Client: The target is a nucleoside 2-deoxyribosyltransferase domain-containing protein from Mollisiaceae: MSEPHSKFKLIRAPQPYPTTQPIVFLSGTIHYSSATDWRGHVSSSLSHLPITVLNPHRADWDSSWKEDIKFQPFKDQVNWELAGMEAADMLAVYFGTNTEAPITLMELGLAAREKGKKCVVACVDGYKKKGNVQVVCERYAIEVVSNEEELGKAVLVKLKELGVEGA

The starting binder is a nanobody, numbered sequentially along its chain: QVQLQESGGGLVQPGGSLRLSCAASGFTISDLNMRWYRQAPGEEREFVAFISGIGGITNYADSVKGRFTISRDNGKNTLYLQMNSLKPEDTAVYFCVANLKRSPASWGQGTQVTVSS

Computed backbone of the complex, before any changes:
Amino acid sequence: MSEPHSKFKLIRAPQPYPTTQPIVFLSGTIHYSSATDWRGHVSSSLSHLPITVLNPHRADWDSSWKEDIKFQPFKDQVNWELAGMEAADMLAVYFGTNTEAPITLMELGLAAREKGKKCVVACVDGYKKKGNVQVVCERYAIEVVSNEEELGKAVLVKLKELGVEGA
Amino acid sequence: QVQLQESGGGLVQPGGSLRLSCAASGFTISDLNMRWYRQAPGEEREFVAFISGIGGITNYADSVKGRFTISRDNGKNTLYLQMNSLKPEDTAVYFCVANLKRSPASWGQGTQVTVSS
């Protein structure tokens, strides 16, 4: 049984997080399945490394919350995500089949323009705006892969570029 | 060509202060996440301080929190580490690091800080 690296940290919103080691932010489509989830897959594939993974998905999200800047719990979540993306050394971005993912598109746009932000995008066949994502990623030299397994592997390569031990 | 050059190290007595500089050439630092690390002889490299490129986020190792301050001067394209209340345990070679989008992280060559009575 392999255990997570002793310095590996998986931090879910809205928890505070360290910046003492390289940070990977998980941006993308939410899939409700207790059996699988791309964020869980990617996090698990990285757990042998001394890194911090930021997962904005939280089980305690209240679906009745108003998505309005005047509603503080929503604003706090968005600010947590923005700060996490800013602190991150890398974004792992996932676009799922038959999803719109408007927030993920916005997050990709913010990251694509940052010169200090590594980024890897999984754009699954059947994502509604796949062509646009591909063109944007080509323009900004962002690697595009086809699924969560390839995403995890591509993130490992980028972590090696950051000097992460064991990557 | 991308280079980081640390300076400002030296010999100082316990309780003293030093200001380290990390000057960048061949790229601008204003939008880059940057860190200071240190390494004493025979030890592993240790995180000291972090500053984000955007958002103004800073963070510190517990051992230096309250004594060290990381900052950036975009006009001089230089990262700083202000070190106050120095202790013998702070003796190390100090390195700055920049995270770059398309290449391996850029490291400086280091500057020696020695805290001794």

Consultant: All structures and outcomes here are computed rather than measured, so real binding may differ.

Client: In the binder's CDR3, R102 rests against target A141. If R102->T went in, would the complex be more or less stable?

Consultant: About equally stable, by prediction, so the starting design remains the current lead. Threonine only grazes A141, and a few contacts elsewhere drop away. The arginine's packing seems to contribute little.

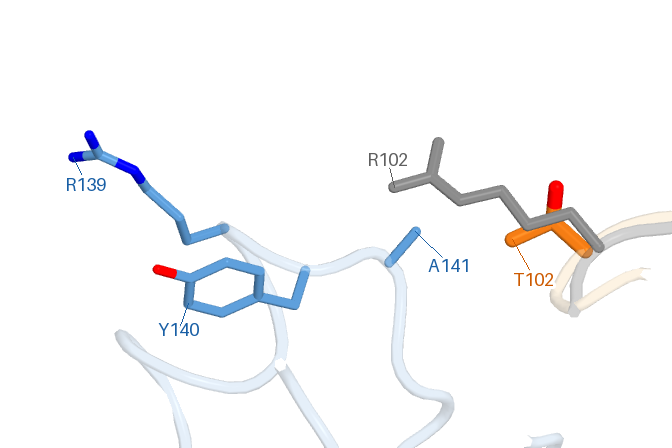
R102->T near target R139, Y140 and A141, with the old side chain gray, the new one orange and target residues blue. Throughout, dashed lines are the polar contacts of just the one model drawn; a bond that most other predictions lack is treated as absent in the text.

Client: Binder N33 hydrogen-bonds to the backbone of target A87 and A88. Binder N99 bonds to target D89 and G116 and touches L162. So if I introduce N33->Q and N99->K, does binding go down?

Consultant: Yes, predicted binding drops sharply. The variant has no reliable placement on the target. Longer side chains may not fit these short-range hydrogen bonds, but the loss can't be assigned to either replacement.

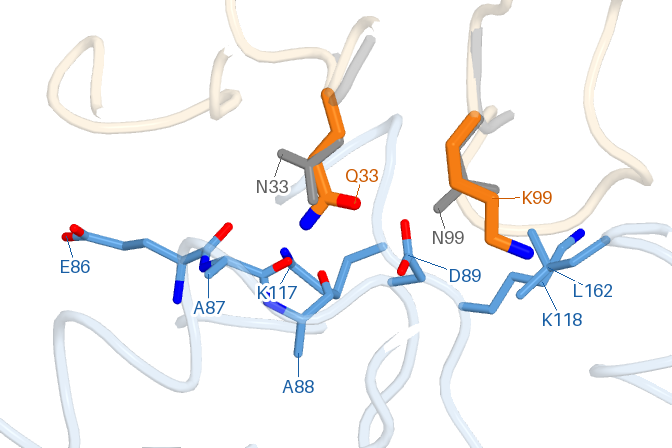
N33->Q and N99->K, overlaid on the earlier design's pose, near target A87, A88, D89 and L162.

Client: Does N33->D alone, at that same contact with the target's A87 and A88 backbone, do anything to binding at all?

Consultant: Yes, it greatly weakens predicted binding, and no convincing complex emerges. Aspartate is about the same size but can't donate hydrogen bonds to backbone carbonyls, and target D89 nearby may repel it. The neutral amide probably matters.

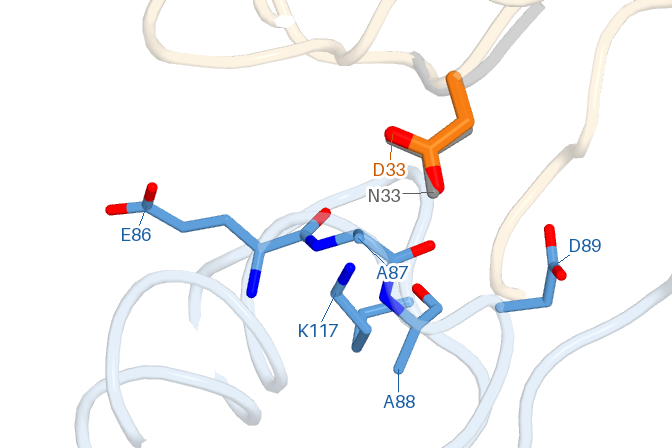
N33->D, overlaid on the earlier design's pose, near target E86, A87, A88 and D89.

Client: Binder G55, in CDR2, grazes target E86, and the backbone of binder L100, in CDR3, bonds to target K118. State whether G55->N with L100->I is favourable or unfavourable for binding.

Consultant: Unfavourable, as modelled. The docking is too uncertain to read new contacts. Losing a flexible glycine or adding a branch close to the backbone could each distort a loop, though the pair doesn't separate these possibilities.

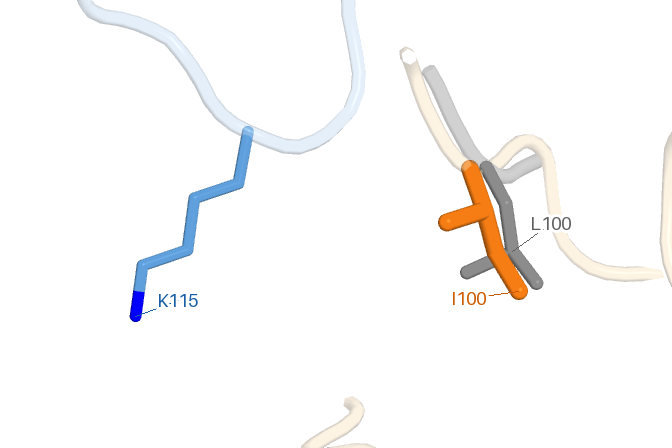
L100->I near target K115.

Client: Binder S103, in CDR3, also bonds to target K118 through its backbone. Should I prioritize S103->G when choosing which binders to make?

Consultant: Yes, prioritize it; predicted binding rises, and this becomes the current lead. G103 keeps the K118 bond. Binder K101 gains a bond to the backbone of target Y140, while binder N99 loses one to the backbone of target D89. Glycine's flexibility may let the loop settle more comfortably.

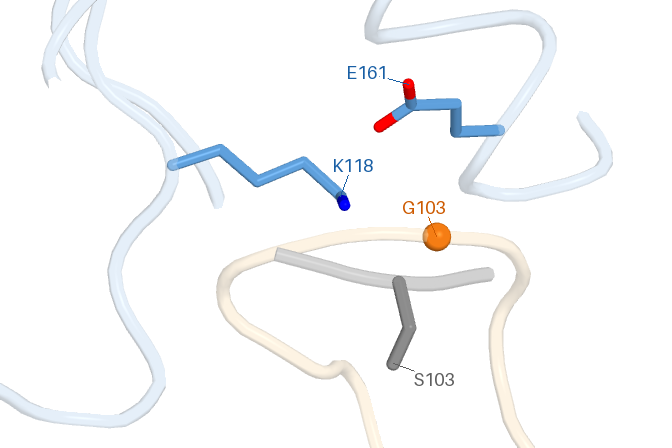
S103->G near target K118 and E161.

Client: Binder R35, in CDR1, forms a salt bridge with target D89 and bonds to the backbone of target T19. Binder R102 now just brushes target K118, A141 and E161. Could you tell me how binding shifts, if at all, with R35->I and R102->P?

Consultant: It shifts far downward in the prediction, with no dependable bound arrangement. Isoleucine can't form the salt bridge, and proline may constrain CDR3. Either could be responsible.

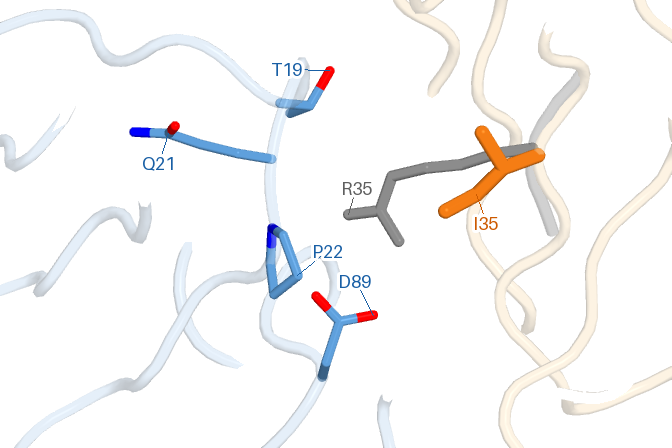
R35->I, overlaid on the earlier design's pose, near target T19, Q21, P22 and D89.

Client: Binder K101 bonds to the backbone of target A112 and Y140 and lies against K115 and G116. If K101->Y went in, with R102->E at its loosely engaged neighbour, would the complex be more or less stable?

Consultant: Much less stable, by prediction. Tyrosine lies along target K115 to K117 and keeps a backbone bond to K118, but the A112 and Y140 bonds vanish. Binder E102 hardly reaches K118. Losing lysine's amine is a plausible cause, though the glutamate may contribute.

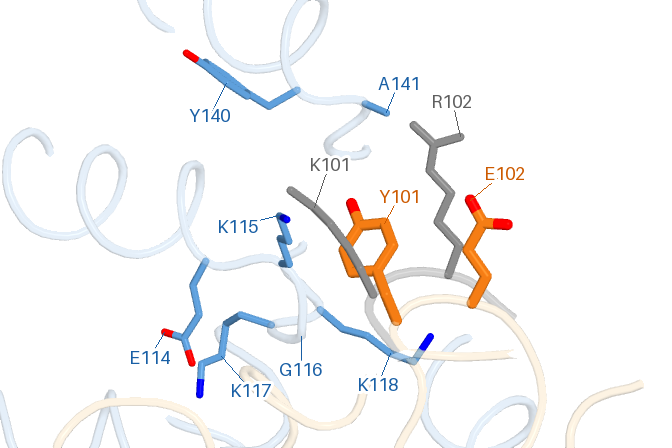
K101->Y and R102->E near target E114 to K118, Y140 and A141.

Client: So if I introduce only K101->R, where the lysine reaches the backbone of target A112 and Y140, does binding go down?

Consultant: No, it is expected to hold steady, and the current lead keeps lysine. Arginine bonds to the backbone of target A111, A112, E114 and K117. This site appears to accept either long, positive hydrogen-bond donor, and extra bonds don't automatically improve a design.

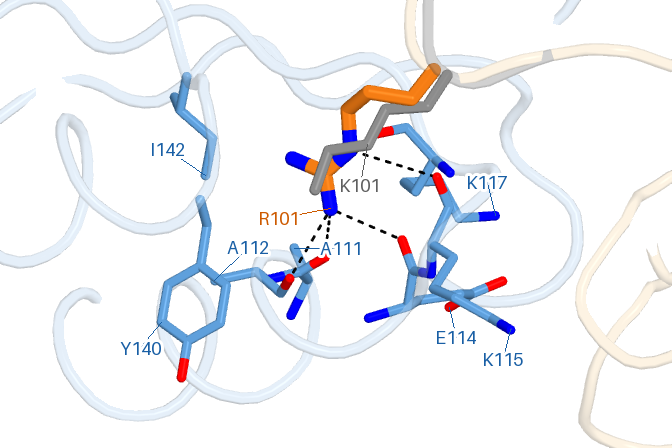
K101->R near target A111, A112, E114, K117 and Y140.

Client: Binder D31, in CDR1, skims target G116, while binder R35 holds target D89 and T19. Does D31->Q with R35->K do anything to binding at all?

Consultant: Yes, it weakens modelled binding. Q31 makes only glancing contact with target R113 to G116. K35 keeps the salt bridge but loses the T19 bond, and some CDR3 contacts go too. Lysine may be an incomplete substitute for arginine's broad tip, but the glutamine could share the blame.

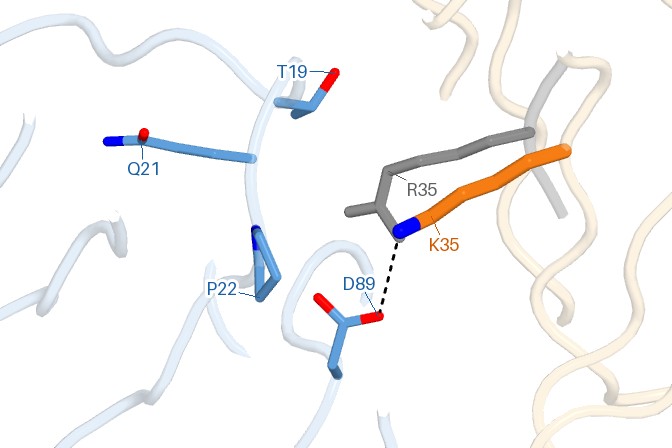
R35->K near target T19, Q21, P22 and D89.

Client: Binder F50, in CDR2, sits against target T19 and A87. State whether F50->L is favourable or unfavourable.

Consultant: Strongly unfavourable for predicted binding. Leucine reaches T19 but not A87, and binder I57 loses contact with target A83. The aromatic ring probably fills a gap that leucine can't span.

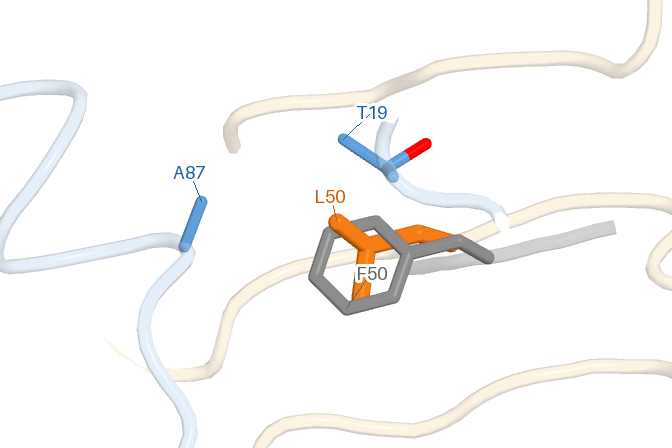
F50->L near target T19 and A87.

Client: Should I prioritize R35->G, replacing the binder arginine that links to target D89 and T19?

Consultant: No, deprioritize it; computed binding falls steeply, and the binder has no well-defined position on the target. This replacement isolates R35, suggesting that its reach and charge pairing help anchor the interface, although glycine may also loosen the binder's fold.

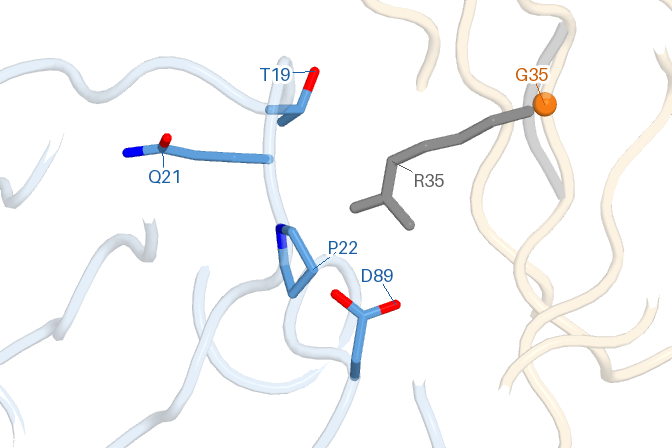
R35->G, overlaid on the earlier design's pose, near target T19, Q21, P22 and D89.

Client: Binder L32, in CDR1, scarcely meets target K115 and G116, and binder R102 brushes target K118, A141 and E161. How does binding shift, if at all, with L32->H and R102->T?

Consultant: It shifts far upward in the prediction, and both join S103->G in the current lead. H32 settles against G116, and binder D31 gains a backbone-to-backbone bond with that glycine. T102 stays peripheral. Histidine seating CDR1 on the target loop is the likelier explanation, since R102->T alone looks neutral, but that comparison lacks G103.

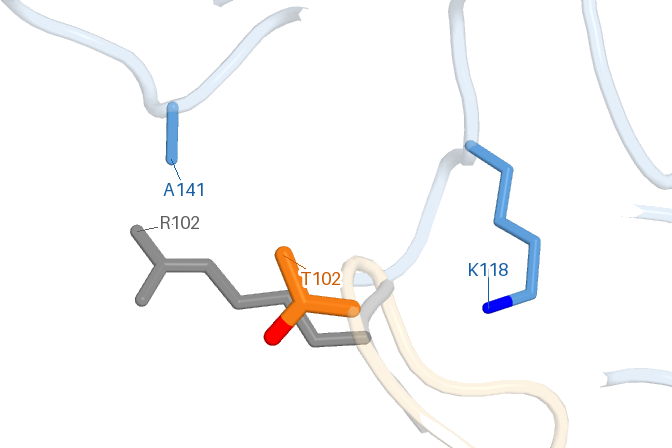
R102->T near target K118 and A141.

Client: Binder D31 now leans on target K115 besides bonding to G116, and binder G103 makes backbone bonds to target K118 and E161. If D31->G and G103->D went in, would the complex be more or less stable?

Consultant: Less stable, as modelled. G31 keeps the G116 bond but gives up the K115 packing, while D103 keeps K118 and loses E161, perhaps through like-charge repulsion. Either loss could explain the decline.

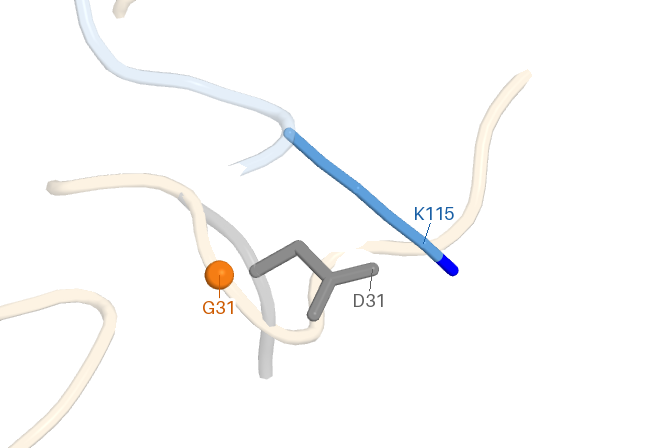
D31->G near target K115.

Client: Binder H32 rests on target G116. So if I introduce H32->S, does binding go down?

Consultant: Yes, it is predicted to drop. Serine only skims G116. A small polar group apparently isn't enough here, which fits the idea that histidine's flat ring suits the backbone exposed at a glycine.

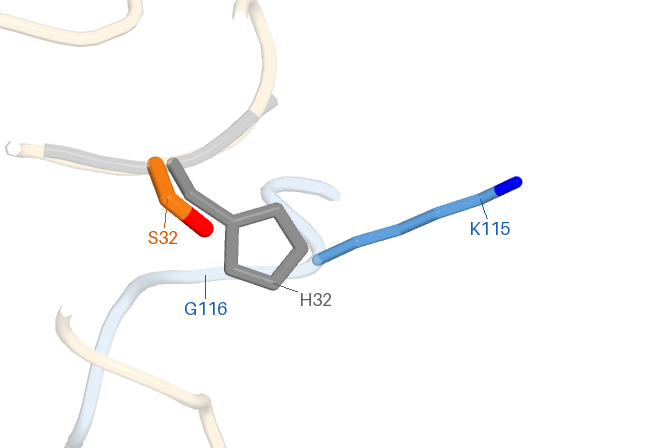
H32->S near target K115 and G116.

Client: Does D31->E, where the binder's aspartate meets target K115 and G116, do anything to binding at all?

Consultant: Yes, it strengthens predicted binding and enters the current lead. Glutamate keeps both contacts and adds a hydrogen bond to the K115 backbone. Binder K101 also trades its K115 packing for a bond to the backbone of target K117. With the charge unchanged, the extra reach is the likely benefit.

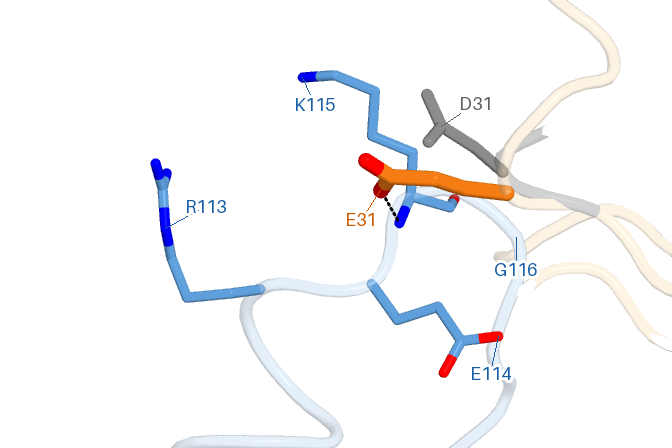
D31->E near target R113, E114, K115 and G116.

Client: Binder G55 makes only faint contact with target E86. State whether G55->L is favourable or unfavourable.

Consultant: Strongly unfavourable, by prediction. L55 presses against E86 and bonds to it through its backbone, and binder S52 engages it too. However, binder I54 loses its packing with E86, and binder I57 with target A87. Glycine may permit a CDR2 shape that is worth more than the added contacts.

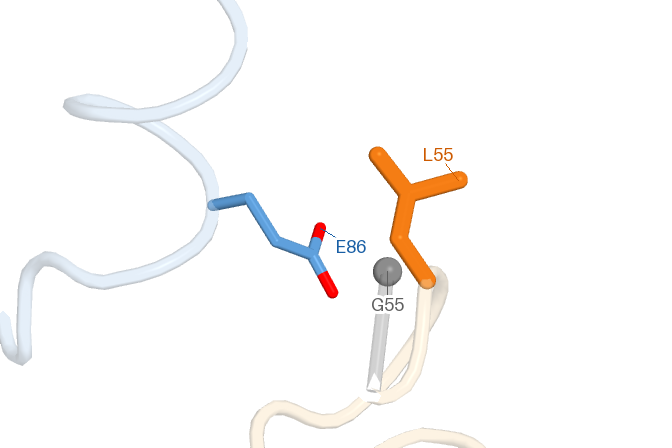
G55->L near target E86.

Client: Should I prioritize F50->W, changing the binder ring that lies against target T19 and A87?

Consultant: No, deprioritize it; expected binding falls. Tryptophan keeps both contacts, but binder I57 comes away from target A83 and A87. The larger ring may displace its neighbour. Taken with the leucine result, this suggests a site sized for phenylalanine.

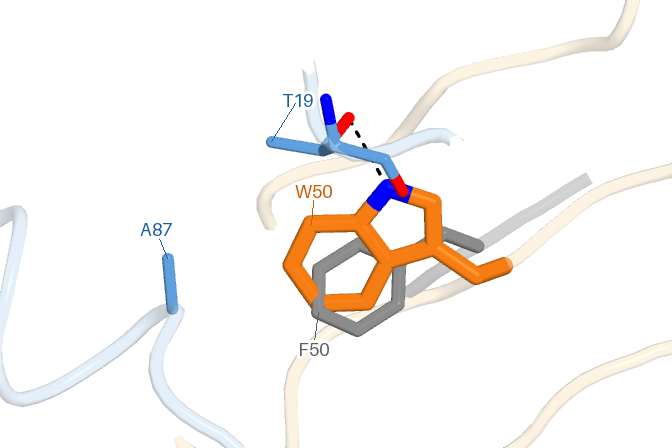
F50->W near target T19 and A87.

Client: Binder N59, in CDR2, hydrogen-bonds to target T19, and the binder's G103 backbone bonds to target K118 and E161. Could you tell me how binding shifts, if at all, with N59->I and G103->N?

Consultant: It shifts far downward in the prediction, leaving no trustworthy geometry to inspect. Isoleucine's side chain can't hydrogen-bond to T19, and asparagine may restrict CDR3, but their effects can't be separated.

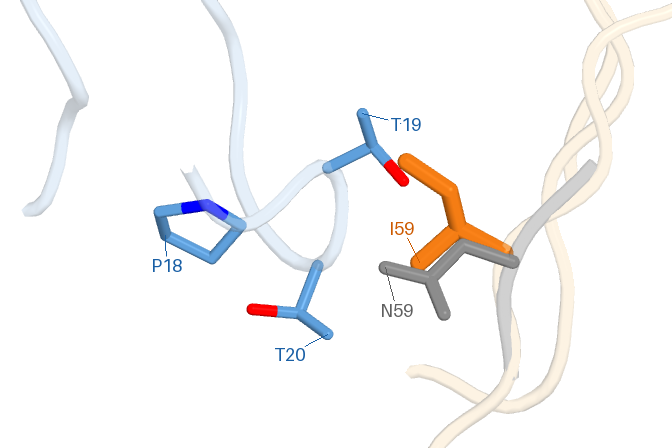
N59->I, overlaid on the earlier design's pose, near target P18, T19 and T20.

Client: Which design comes out best overall?

Consultant: The one carrying D31->E, L32->H, R102->T and S103->G. It is predicted to bind far better than the start, with a confidently modelled interface: QVQLQESGGGLVQPGGSLRLSCAASGFTISEHNMRWYRQAPGEEREFVAFISGIGGITNYADSVKGRFTISRDNGKNTLYLQMNSLKPEDTAVYFCVANLKTGPASWGQGTQVTVSS

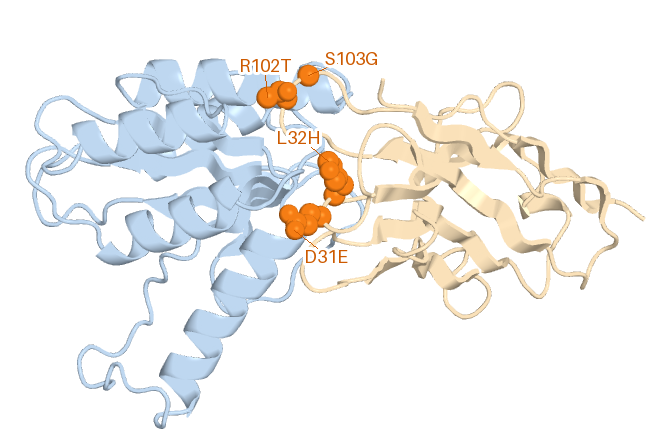
The whole final complex, with the target pale blue, the binder pale orange and side chains that differ from the start as orange spheres.

Client: What does this target want from a binder?

Consultant: The predictions favour side chains that fit its exposed backbone. At target K115 and G116, that means glutamate at binder position 31 and histidine at 32. Binder position 101 suits lysine or arginine, donating hydrogen bonds to the backbone around target A112. Glycine is preferred at binder position 103, where the CDR3 backbone meets target K118 and E161, while 102 accepts arginine or threonine.

Around target T19 and A87 to D89, they favour keeping the binder's neutral amide at 33, arginine at 35 and phenylalanine at 50. Glycine at binder position 55 appears to keep I54 and I57 seated on the target helix bearing E86 and A87. Binder N59 and N99 also look worth keeping for their hydrogen bonds, though each is replaced only in a pair.

In the binder, the predictions argue against an acid at 33, a small side chain at 32, stripping the side chain from 35, a smaller or larger residue at 50, and bulk at 55. They also caution against adding contacts at the cost of neighbouring packing.